The target is a bacterial anti-sigma factor antagonist.

Target sequence: MAELNIKERQAGDVVILDMGGRITIGEGSVTLRTAIRRLLEEGKKRILLNLAGVGYIDSSGIGELVSSYTAIGKEGGQLKLLNLTQKLQDLLAITKLLTVFDVYESETEALNSYK

Starting nanobody, numbered sequentially along the chain: EVQLVESGGGLVQPGGSLTLSCAASGFSFATYIPAWYRQAPGKKRELVAGIVTPGFRYYMDSVKGRFTISRDNAKNSVYLQMNSLRAEDTAVYYCAAIGLEEDKLRRYWGQGTLVTVSS

This is the structural model for those sequences.
């Protein structure tokens, strides 16, 4: 199974996390949590998750997305999602999480939304 | 074998309360999101409530403030506390487990438990 990998980019004051693999109970969720915690400790509060390479997420992984969103929001920041696969979008829709997250299909539009 | 077993349905007066329970076997709510749905006669099955984390629960508008979803991961179980019940809450209530398997969204169902709210 592919582990979650995260590559970090910066666009202005927005940190983009290019993610690939699986966000699951254990290693995948820990990898994401660790990355978000570090960014918040560094004072980075505008975070864009690029999910184009994420092929699978389980209940624990969804919980980690919600926890990351909440943690960033408590610091006055914004977590937004980019490039959901159709199945991830369907999962978020059925669980009512599309009403919580700001989701984009264009990196340019996502970056402009942080203004 | 994947199973969801509901319990706790019954007949209750308007304004009353019931607690529904759902026990899962053959899979874990750590990997599937638990939810409650209901289906009144002649109506579509509709989402009532779901829980992603203890801090993120979602409800249909008509039950907000009256119903509370919770889960106990150690028992692999989910619960629906229903207070201030109304006649329009009468339905068969289904436990569901929602998740992804390979490339497909999956939704597993229990057998349902009937809730009747009547004088």
């Amino acid at each position: 199974m592919a582990e979650l990998n995260i590559k970090e980019r910066q666009a202005g004051d927005v940190v983009i996390l290019d993610m690939g693999g699986r966000i699951t109970i254990g290693e995948g969720s820990v990898t994401l949590r660790t990355a978000i915690r570090r960014l918040l400790e560094e004072g980075k509060k505008r975070i864009l998750l690029n999910l184009a390479g994420v092929g699978y997420i389980d209940s624990s992984g969804i919980g980690e997305l919600v926890s990351s969103y909440t943690a960033i929001g408590k610091e006055g920041g914004q977590l937004k999602l980019l490039n959901l696969t159709q199945k991830l979008q369907d999962l978020l829709a059925i669980t009512k999480l599309l009403t919580v997250f700001d989701v984009y299909e264009s990196e340019t539009e996502a970056l402009n939304s942080y203004k | 074998e994947v199973q969801l077993v509901e319990s706790g349905g019954g007949l209750v007066q308007p304004g009353g309360s019931l607690t529904l329970s759902c026990a899962a076997s053959g899979f874990s709510f750590a990997t599937y999101i638990p939810a409650w749905y209901r289906q009144a006669p002649g109506k579509k099955r509709e989402l009532v409530a779901g829980i992603v984390t203890p801090g993120f629960r979602y409800y249909m508008d008509s039950v907000k403030g009256r119903f509370t979803i919770s889960r106990d991961n150690a028992k692999n179980s989910v619960y629906l506390q229903m207070n201030s019940l109304r006649a329009e809450d009468t339905a068969v209530y289904y436990c569901a487990a929602i998740g992804l398997e390979e490339d497909k969204l999956r939704r597993y169902w229990g057998q349902g438990t009937l809730v009747t709210v009547s004088s």

All structures and outcomes here are computed predictions, and real binding may differ.

What happens if the binder's Tyr58 goes to Asp and Glu102 to Trp? Tyr58 rests against the target's Thr95 and Lys96, while the Glu102 backbone hydrogen-bonds to target Lys87. The modelled interface deteriorates sharply, and the starting sequence remains the working design. No reliable binding pose emerges, perhaps because a short, charged Asp cannot cover the surface that the ring did.

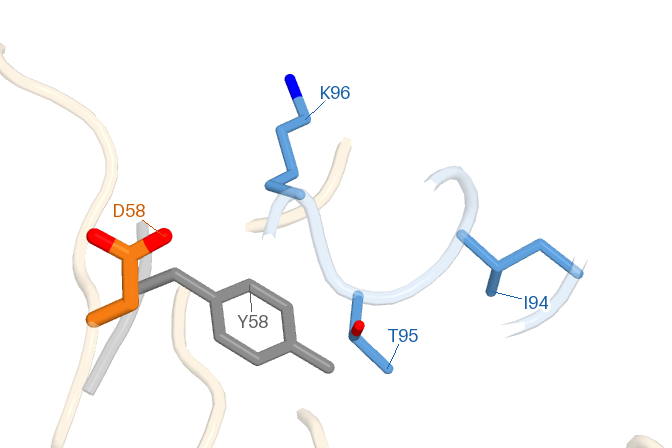
Tyr58 to Asp beside target Ile94, Thr95 and Lys96, with the old side chain gray, the new one orange and target residues blue. Throughout, dashed lines are the polar contacts of just the one model drawn; some don't hold up in repeat predictions, and the text doesn't count them.

How does the binder respond to Tyr32 to Gly, Ile33 to Met, Leu100 to Ala and Leu105 to Arg? Tyr32 grazes target Ser59, and Ile33 meets target Ser59, Ile62 and Thr95. Leu100 lies against target Tyr56, Lys87 and Leu91, and Leu105 against target Asp90, Leu91 and Ile94. The set is predicted to be very damaging. The binder has no dependable placement, and losing both leucines may strip away too much nonpolar contact.

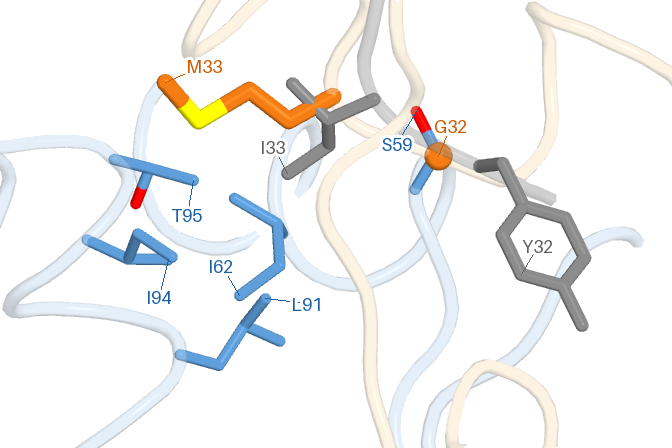
Ile33 to Met and Tyr32 to Gly, laid onto the earlier pose, near target Ser59, Ile62 and Thr95.

What about Gly55 to Arg with Leu100 to Phe? Gly55 has no lasting contact, while Leu100 adds a backbone hydrogen bond to its side-chain contact with target Tyr56. This variant is predicted to bind much more weakly. Its pose is too uncertain for contacts to explain why.

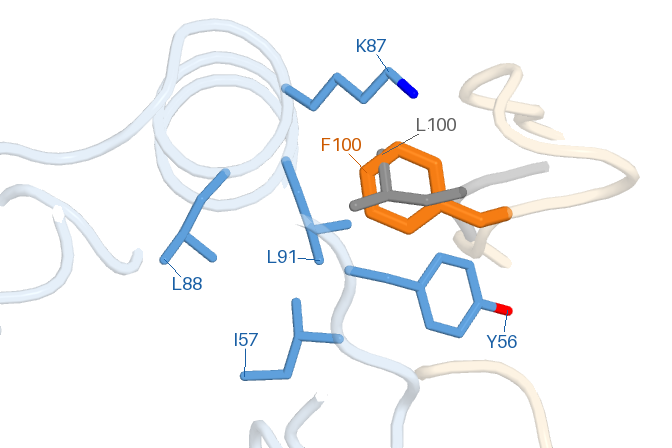
Leu100 to Phe among target Tyr56, Lys87 and Leu91.

What comes of Ile33 to Tyr, Val52 to Met, Phe56 to Tyr and Leu100 to Trp? Ile33 and Val52 both touch target Ile62, Phe56 covers target Val66, Leu97 and Val100, and Leu100 adjoins target Leu91. The modelled interface deteriorates severely, leaving no convincing pose. Every replacement is larger than the original, so crowding is a plausible cause.

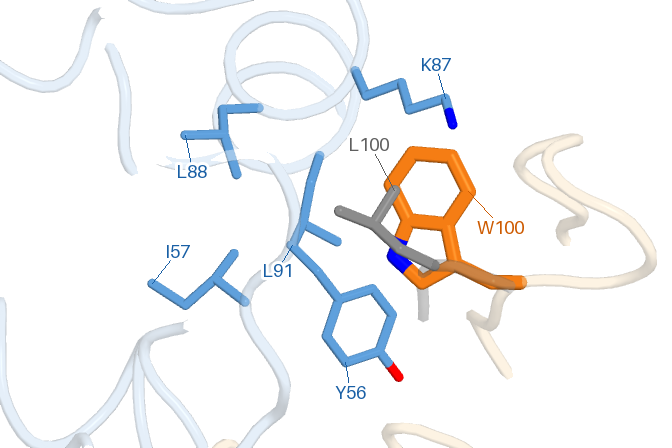
Leu100 to Trp near target Tyr56, Lys87 and Leu91.

How do Thr31 to Asn, Ile33 to Val, Tyr58 to Ile and Arg107 to Phe fare? Thr31 touches target Asp58 and bonds backbone to backbone with target Ser59. Ile33 and Tyr58 both contact target Thr95, and Arg107 leans on target Ile94. Much weaker binding is predicted. With no trustworthy pose, the blame cannot be assigned, though the binder has again lost its Tyr58 ring.

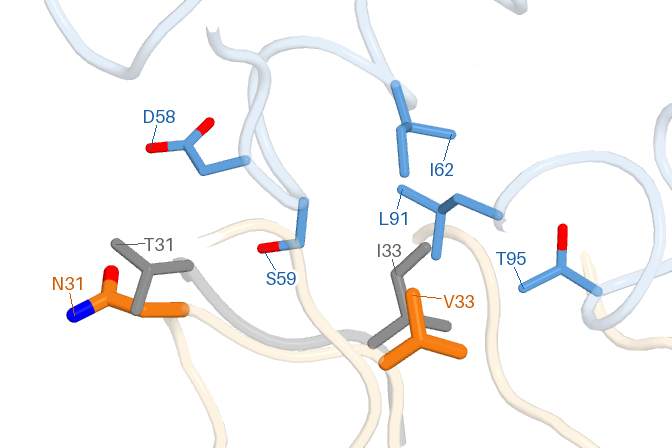
Ile33 to Val and Thr31 to Asn beside target Asp58, Ser59 and Ile62.

What if Pro34 goes to Leu, Thr53 to Asp and Leu100 to Phe? Pro34 makes no regular contact, Thr53 sits against target Gly63, and Leu100 meets target Tyr56, Lys87 and Leu91. The modelled interface improves, and this becomes the working design.

Phe100 keeps those neighbours without the backbone hydrogen bond, Asp53 only brushes the target, and Leu34 stays out of contact. The binder's Phe29 and Ala30 lose hydrogen bonds to target Ser59 and Ser60, while its Tyr37 and Tyr58 gain bonds to the backbone of target Ile94 and Thr95, respectively. Tyr58 also reaches target Leu97. The binder may be settling more snugly against that helix. Phe100 also appeared in a rejected pair, so its company seems to matter.

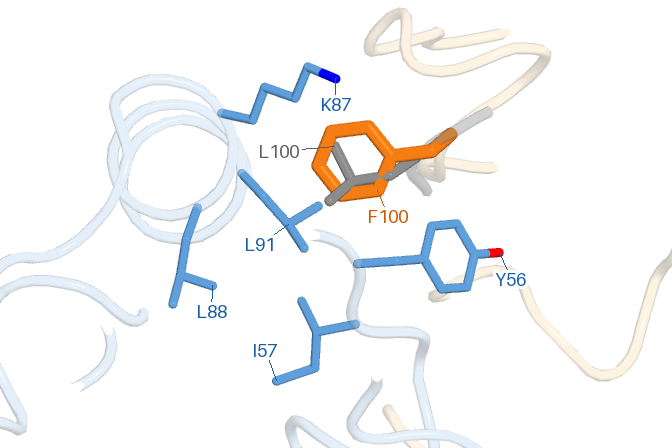
Leu100 to Phe with target Tyr56, Ile57, Lys87, Leu88 and Leu91.

Where do Thr31 to Asn, Tyr32 to Glu and Phe56 to Leu lead? Thr31 and Tyr32 lie by the target's Asp58 and Ser59, and Phe56 spans target Val66 and Leu97. The step is predicted to be highly damaging. Asn31 still bonds to target Ser59 but leaves Asp58, and Leu56 reaches only target Val66. Reduced packing probably contributes, and Glu32 may bring unwelcome negative charge near target Asp58.

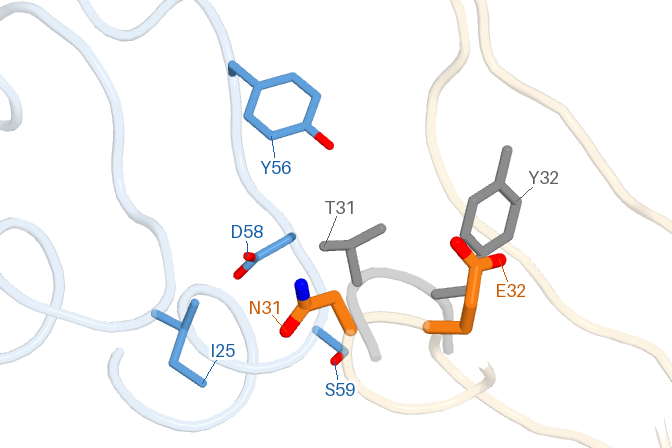
Thr31 to Asn and Tyr32 to Glu near target Ile25, Asp58 and Ser59.

What is the effect of Tyr32 to Phe, Val52 to Ile, Gly55 to Arg and Arg107 to Ala? Tyr32 skims target Ser59, Val52 contacts target Ser59 and Ile62, Gly55 has no stable partner, and Arg107 touches target Ile94. The combination is predicted to be advantageous and is carried forward.

The longer Ile52 reaches target Leu97, and Arg55 forms a salt bridge with target Glu64, despite the target's positive Arg33 nearby. Binder Leu47, Ile98 and Phe100 pick up target Thr95, Leu91 and Ile57, respectively. These gains apparently outweigh the losses: Ala107 leaves the interface, binder Phe56 lets go of target Leu97, and binder Asp103 loses its salt bridge to target Lys87. Arg55 and Phe100, rejected together in the starting sequence, now sit in the working design.

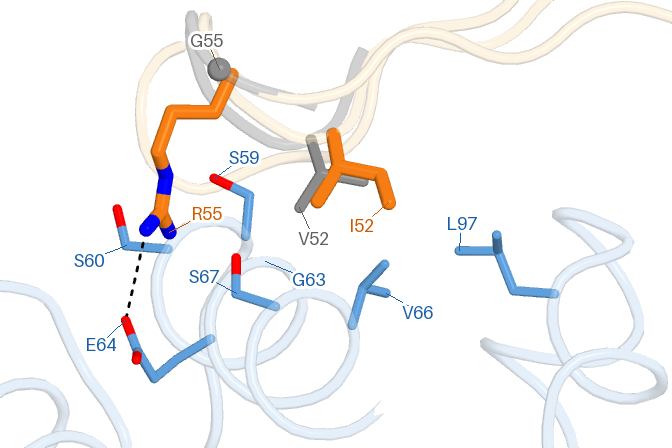
Val52 to Ile and Gly55 to Arg beside target Ser59, Glu64 and Leu97.

How about Phe56 to Met and Tyr58 to Asp? Phe56 touches target Val66, while Tyr58 lies over target Thr95 and Leu97 and bonds to the Thr95 backbone. The pair is predicted to bind far more weakly, with no well-defined pose. Removing both rings likely uncovers a nonpolar patch that Asp suits poorly.

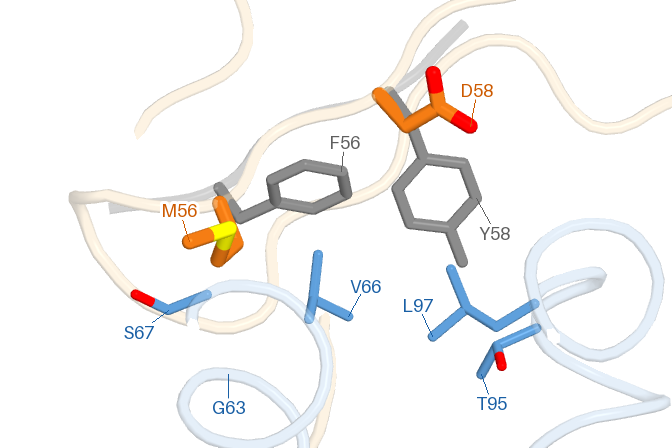
Phe56 to Met and Tyr58 to Asp facing target Val66, Thr95 and Leu97.

What follows from Ala30 to Ile and Phe100 to Tyr? The Ala30 backbone bonds to target Ser59, and Phe100 nestles among target Tyr56, Ile57, Lys87, Leu88 and Leu91. The modelled interface deteriorates greatly. Ile30 gains target Ile25 and Tyr100 bonds to the backbone of target Lys87 and Leu88, while binder Leu47 loses target Thr95. The new bonds may not repay the cost of pulling a hydroxyl out of water into a mostly nonpolar pocket.

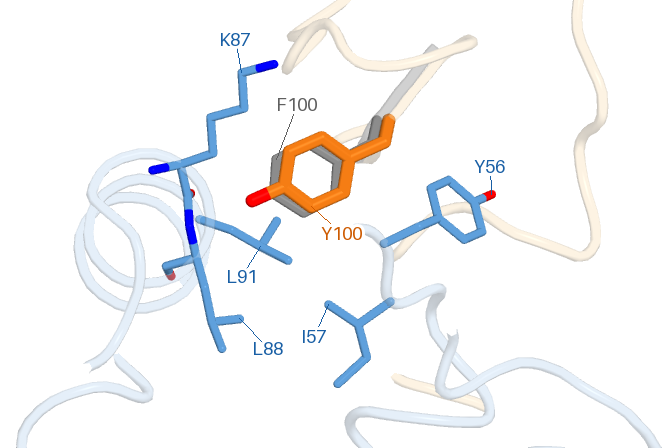
Phe100 to Tyr among target Tyr56, Lys87 and Leu88.

What do Ile98 to Met and Gly99 to Tyr do? Ile98 presses on target Leu91, Ile94 and Thr95, and Gly99 just reaches that same leucine. The prediction is a steep loss of binding. No clear pose remains, possibly because the loop needs glycine's small size or flexibility.

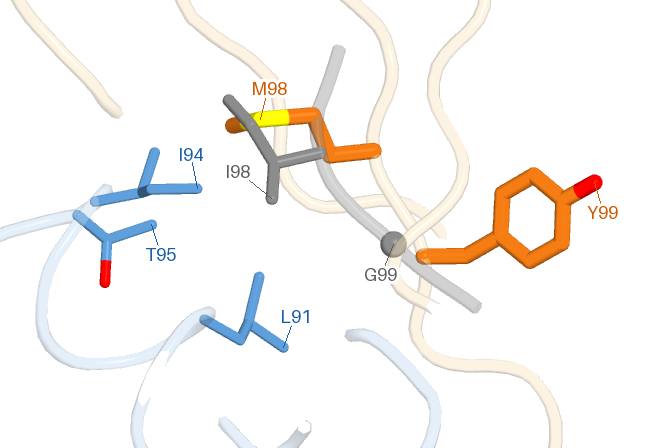
Ile98 to Met and Gly99 to Tyr by target Leu91, Ile94 and Thr95.

What happens with Ala30 to Ser, Thr31 to Gly, Ile33 to Val and Ile52 to Val? All the originals contact target Ser59. Thr31 also touches target Asp58, both isoleucines meet target Ile62, and Ile52 reaches target Leu97. The set is predicted to be tolerated, with no real gain, so the working design stands.

Ser30 loses contact, and Gly31, Val33 and Val52 give up target Asp58, Ile62 and Leu97, respectively. Yet the backbone bonds from positions 31 and 52 to target Ser59 survive. Binder Phe56 regains target Leu97 and Arg55 bonds to the target's Ser60 backbone, which may compensate.

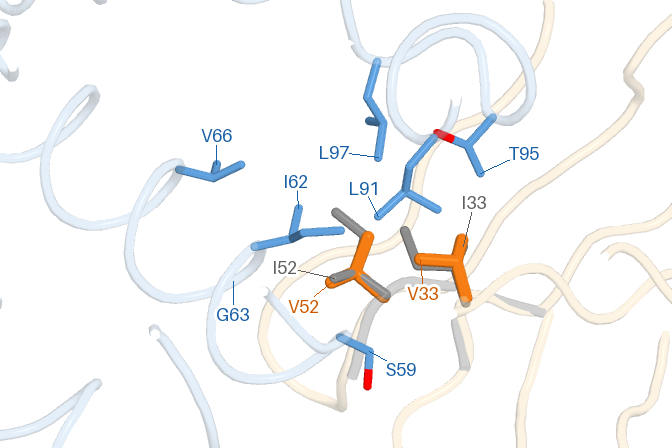
Ile52 to Val and Ile33 to Val near target Ser59, Ile62 and Leu97.

How does the design take Phe56 to Ile and Tyr58 to Arg? Between them, these rings cover target Val66, Thr95 and Leu97. Replacing them is predicted to be severely damaging. The binder cannot be placed reliably, again suggesting that this patch prefers broad aromatic side chains.

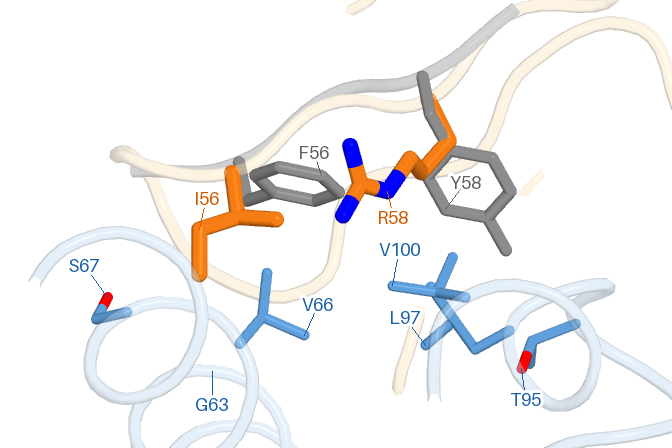
Phe56 to Ile and Tyr58 to Arg opposite target Val66, Thr95 and Leu97.

What if Phe100 goes to Asn and Asp103 to Asn? Phe100 fills the pocket between target Tyr56 and Leu91, and the Asp103 backbone bonds to target Lys87. Predicted binding is far weaker. Asn103 keeps its bond, while Asn100 hydrogen-bonds to target Tyr56 and Ile57 but loses target Lys87, Leu88 and Leu91. Polar bonds seem a poor substitute for filling the pocket.

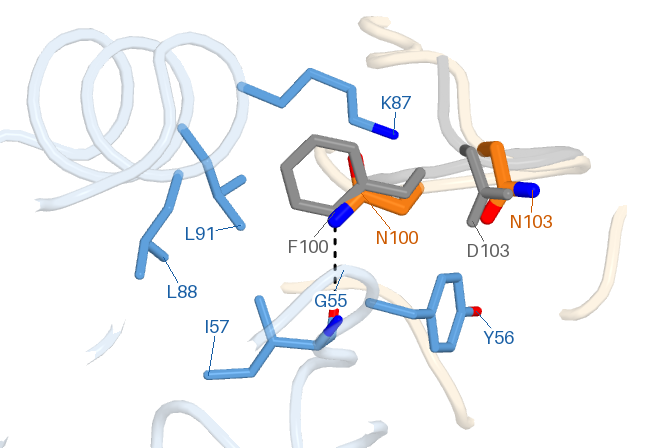
Phe100 to Asn and Asp103 to Asn near target Tyr56, Ile57 and Lys87.

What results from Asp53 to Asn, Tyr58 to Asn, Gly99 to Arg and Phe100 to Glu? Asp53 lightly touches target Ser59, Ser60 and Gly63, Tyr58 holds target Thr95 and Leu97, and Gly99 and Phe100 border target Leu91. The modelled interface deteriorates drastically, with no credible pose. Trading rings for polar groups on nonpolar surfaces is a likely reason.

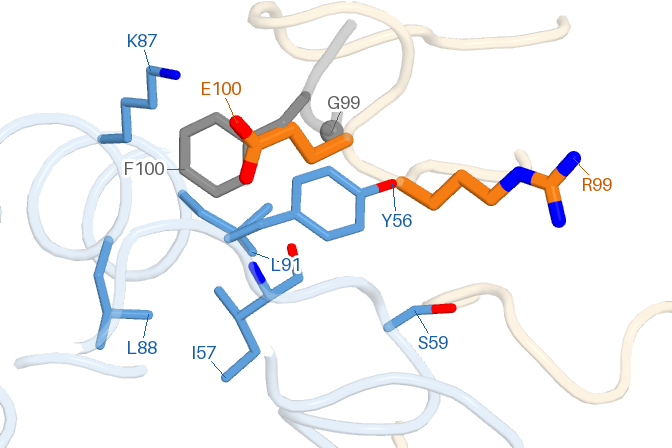
Phe100 to Glu and Gly99 to Arg beside target Tyr56, Lys87 and Leu91.

How does Ile52 to Val combine with Phe100 to Tyr? Ile52 contacts target Ser59, Ile62 and Leu97, and Phe100's neighbours include target Ile57 and Leu88. The variant is predicted to bind more weakly. Val52 loses target Leu97 and the Ser59 hydrogen bond, while Tyr100 bonds to the target's Lys87 backbone but loses Ile57 and Leu88. Since Val52 was tolerated in other company, suspicion falls on the hydroxyl.

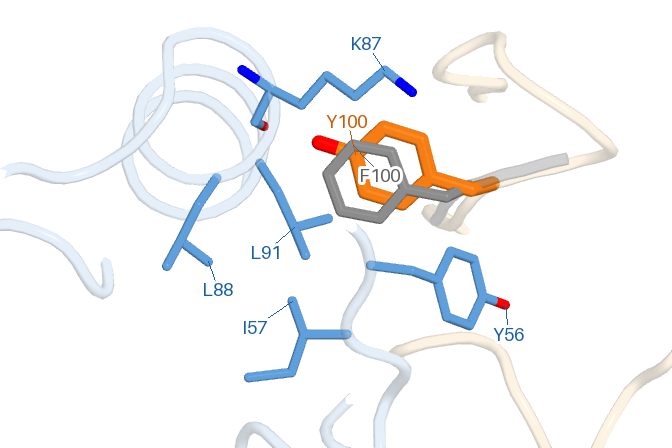
Phe100 to Tyr with target Ile57, Lys87 and Leu88.

What about Pro54 to Glu and Arg57 to Ser? Neither original is in sustained contact with the target. This pair is predicted to bind more tightly and joins the working design. The new residues make no lasting contact either, but between them binder Arg55 now bonds to the target's Ser60 backbone and rests on Gly63. The benefit may be indirect, through the loop's shape or charge.

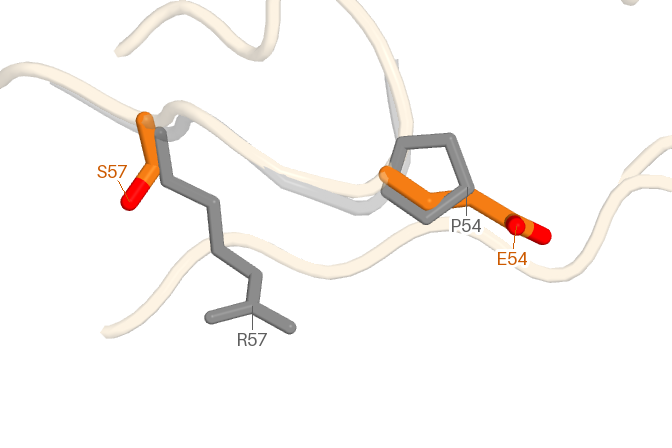
Pro54 to Glu and Arg57 to Ser, with no target residue close enough to draw.

What comes of Asp53 to Asn, Arg55 to Asp, Ser57 to Arg and Glu101 to Asp? Asp53 grazes the target around Ser60, Arg55 engages target Ser60, Gly63 and Glu64, and the others have no regular partner. The modelled interface deteriorates, so the step is dropped. Asp55 keeps none of arginine's contacts, while the other positions touch much as before. The lost salt bridge is a likely cause, though the return of Arg57 may contribute.

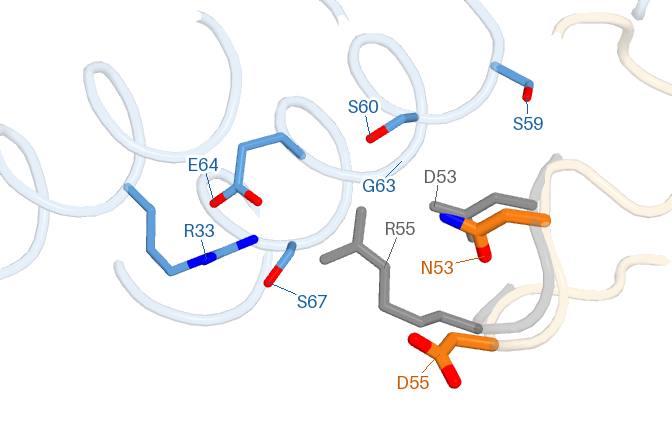
Arg55 to Asp and Asp53 to Asn near target Arg33, Ser60 and Glu64.

The best design combines Tyr32 to Phe, Pro34 to Leu, Val52 to Ile, Thr53 to Asp, Pro54 to Glu, Gly55 to Arg, Arg57 to Ser, Leu100 to Phe and Arg107 to Ala. Its interface is modelled with confidence and is far better than that of the start.

Its sequence: EVQLVESGGGLVQPGGSLTLSCAASGFSFATFILAWYRQAPGKKRELVAGIIDERFSYYMDSVKGRFTISRDNAKNSVYLQMNSLRAEDTAVYYCAAIGFEEDKLRAYWGQGTLVTVSS

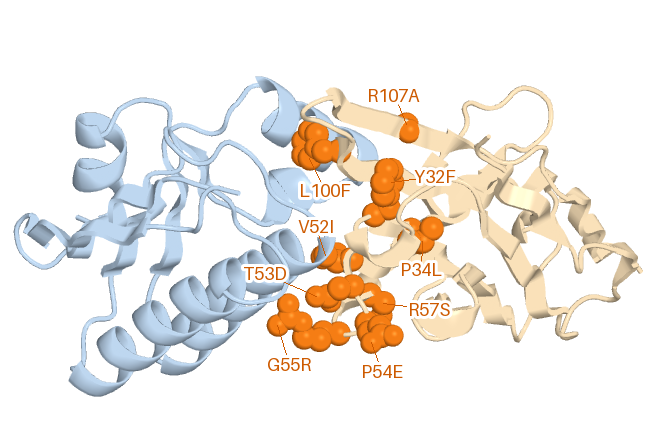
The final complex, with the target pale blue, the binder pale orange and side chains that differ from the start as orange spheres.

The predictions favor a binder that covers this target's nonpolar patches and anchors their edges with hydrogen bonds, although replacements always came in groups, so each preference is an inference. They favor Phe at binder position 100, between target Tyr56 and Leu91, with aliphatic Ile98 and Leu105 along the same helix as Leu91. Aromatic Phe56 and Tyr58 suit target Val66, Thr95 and Leu97, while binder Tyr37 and Tyr58 bond to the target backbone. Near target Ile62, positions 33 and 52 suit branched nonpolar residues, either Ile or Val. Arg55 supplies a positive partner for target Glu64, and the backbone around position 31 holds target Ser59.

The predictions disfavor variants that remove the rings at binder positions 56 and 58, put a tiny or polar residue at 100 (even Tyr), add bulk at 33 or 99, or make 55 acidic. Extra hydrogen bonds do not by themselves improve the modelled interface, and a replacement rejected in one combination can be worth trying in another.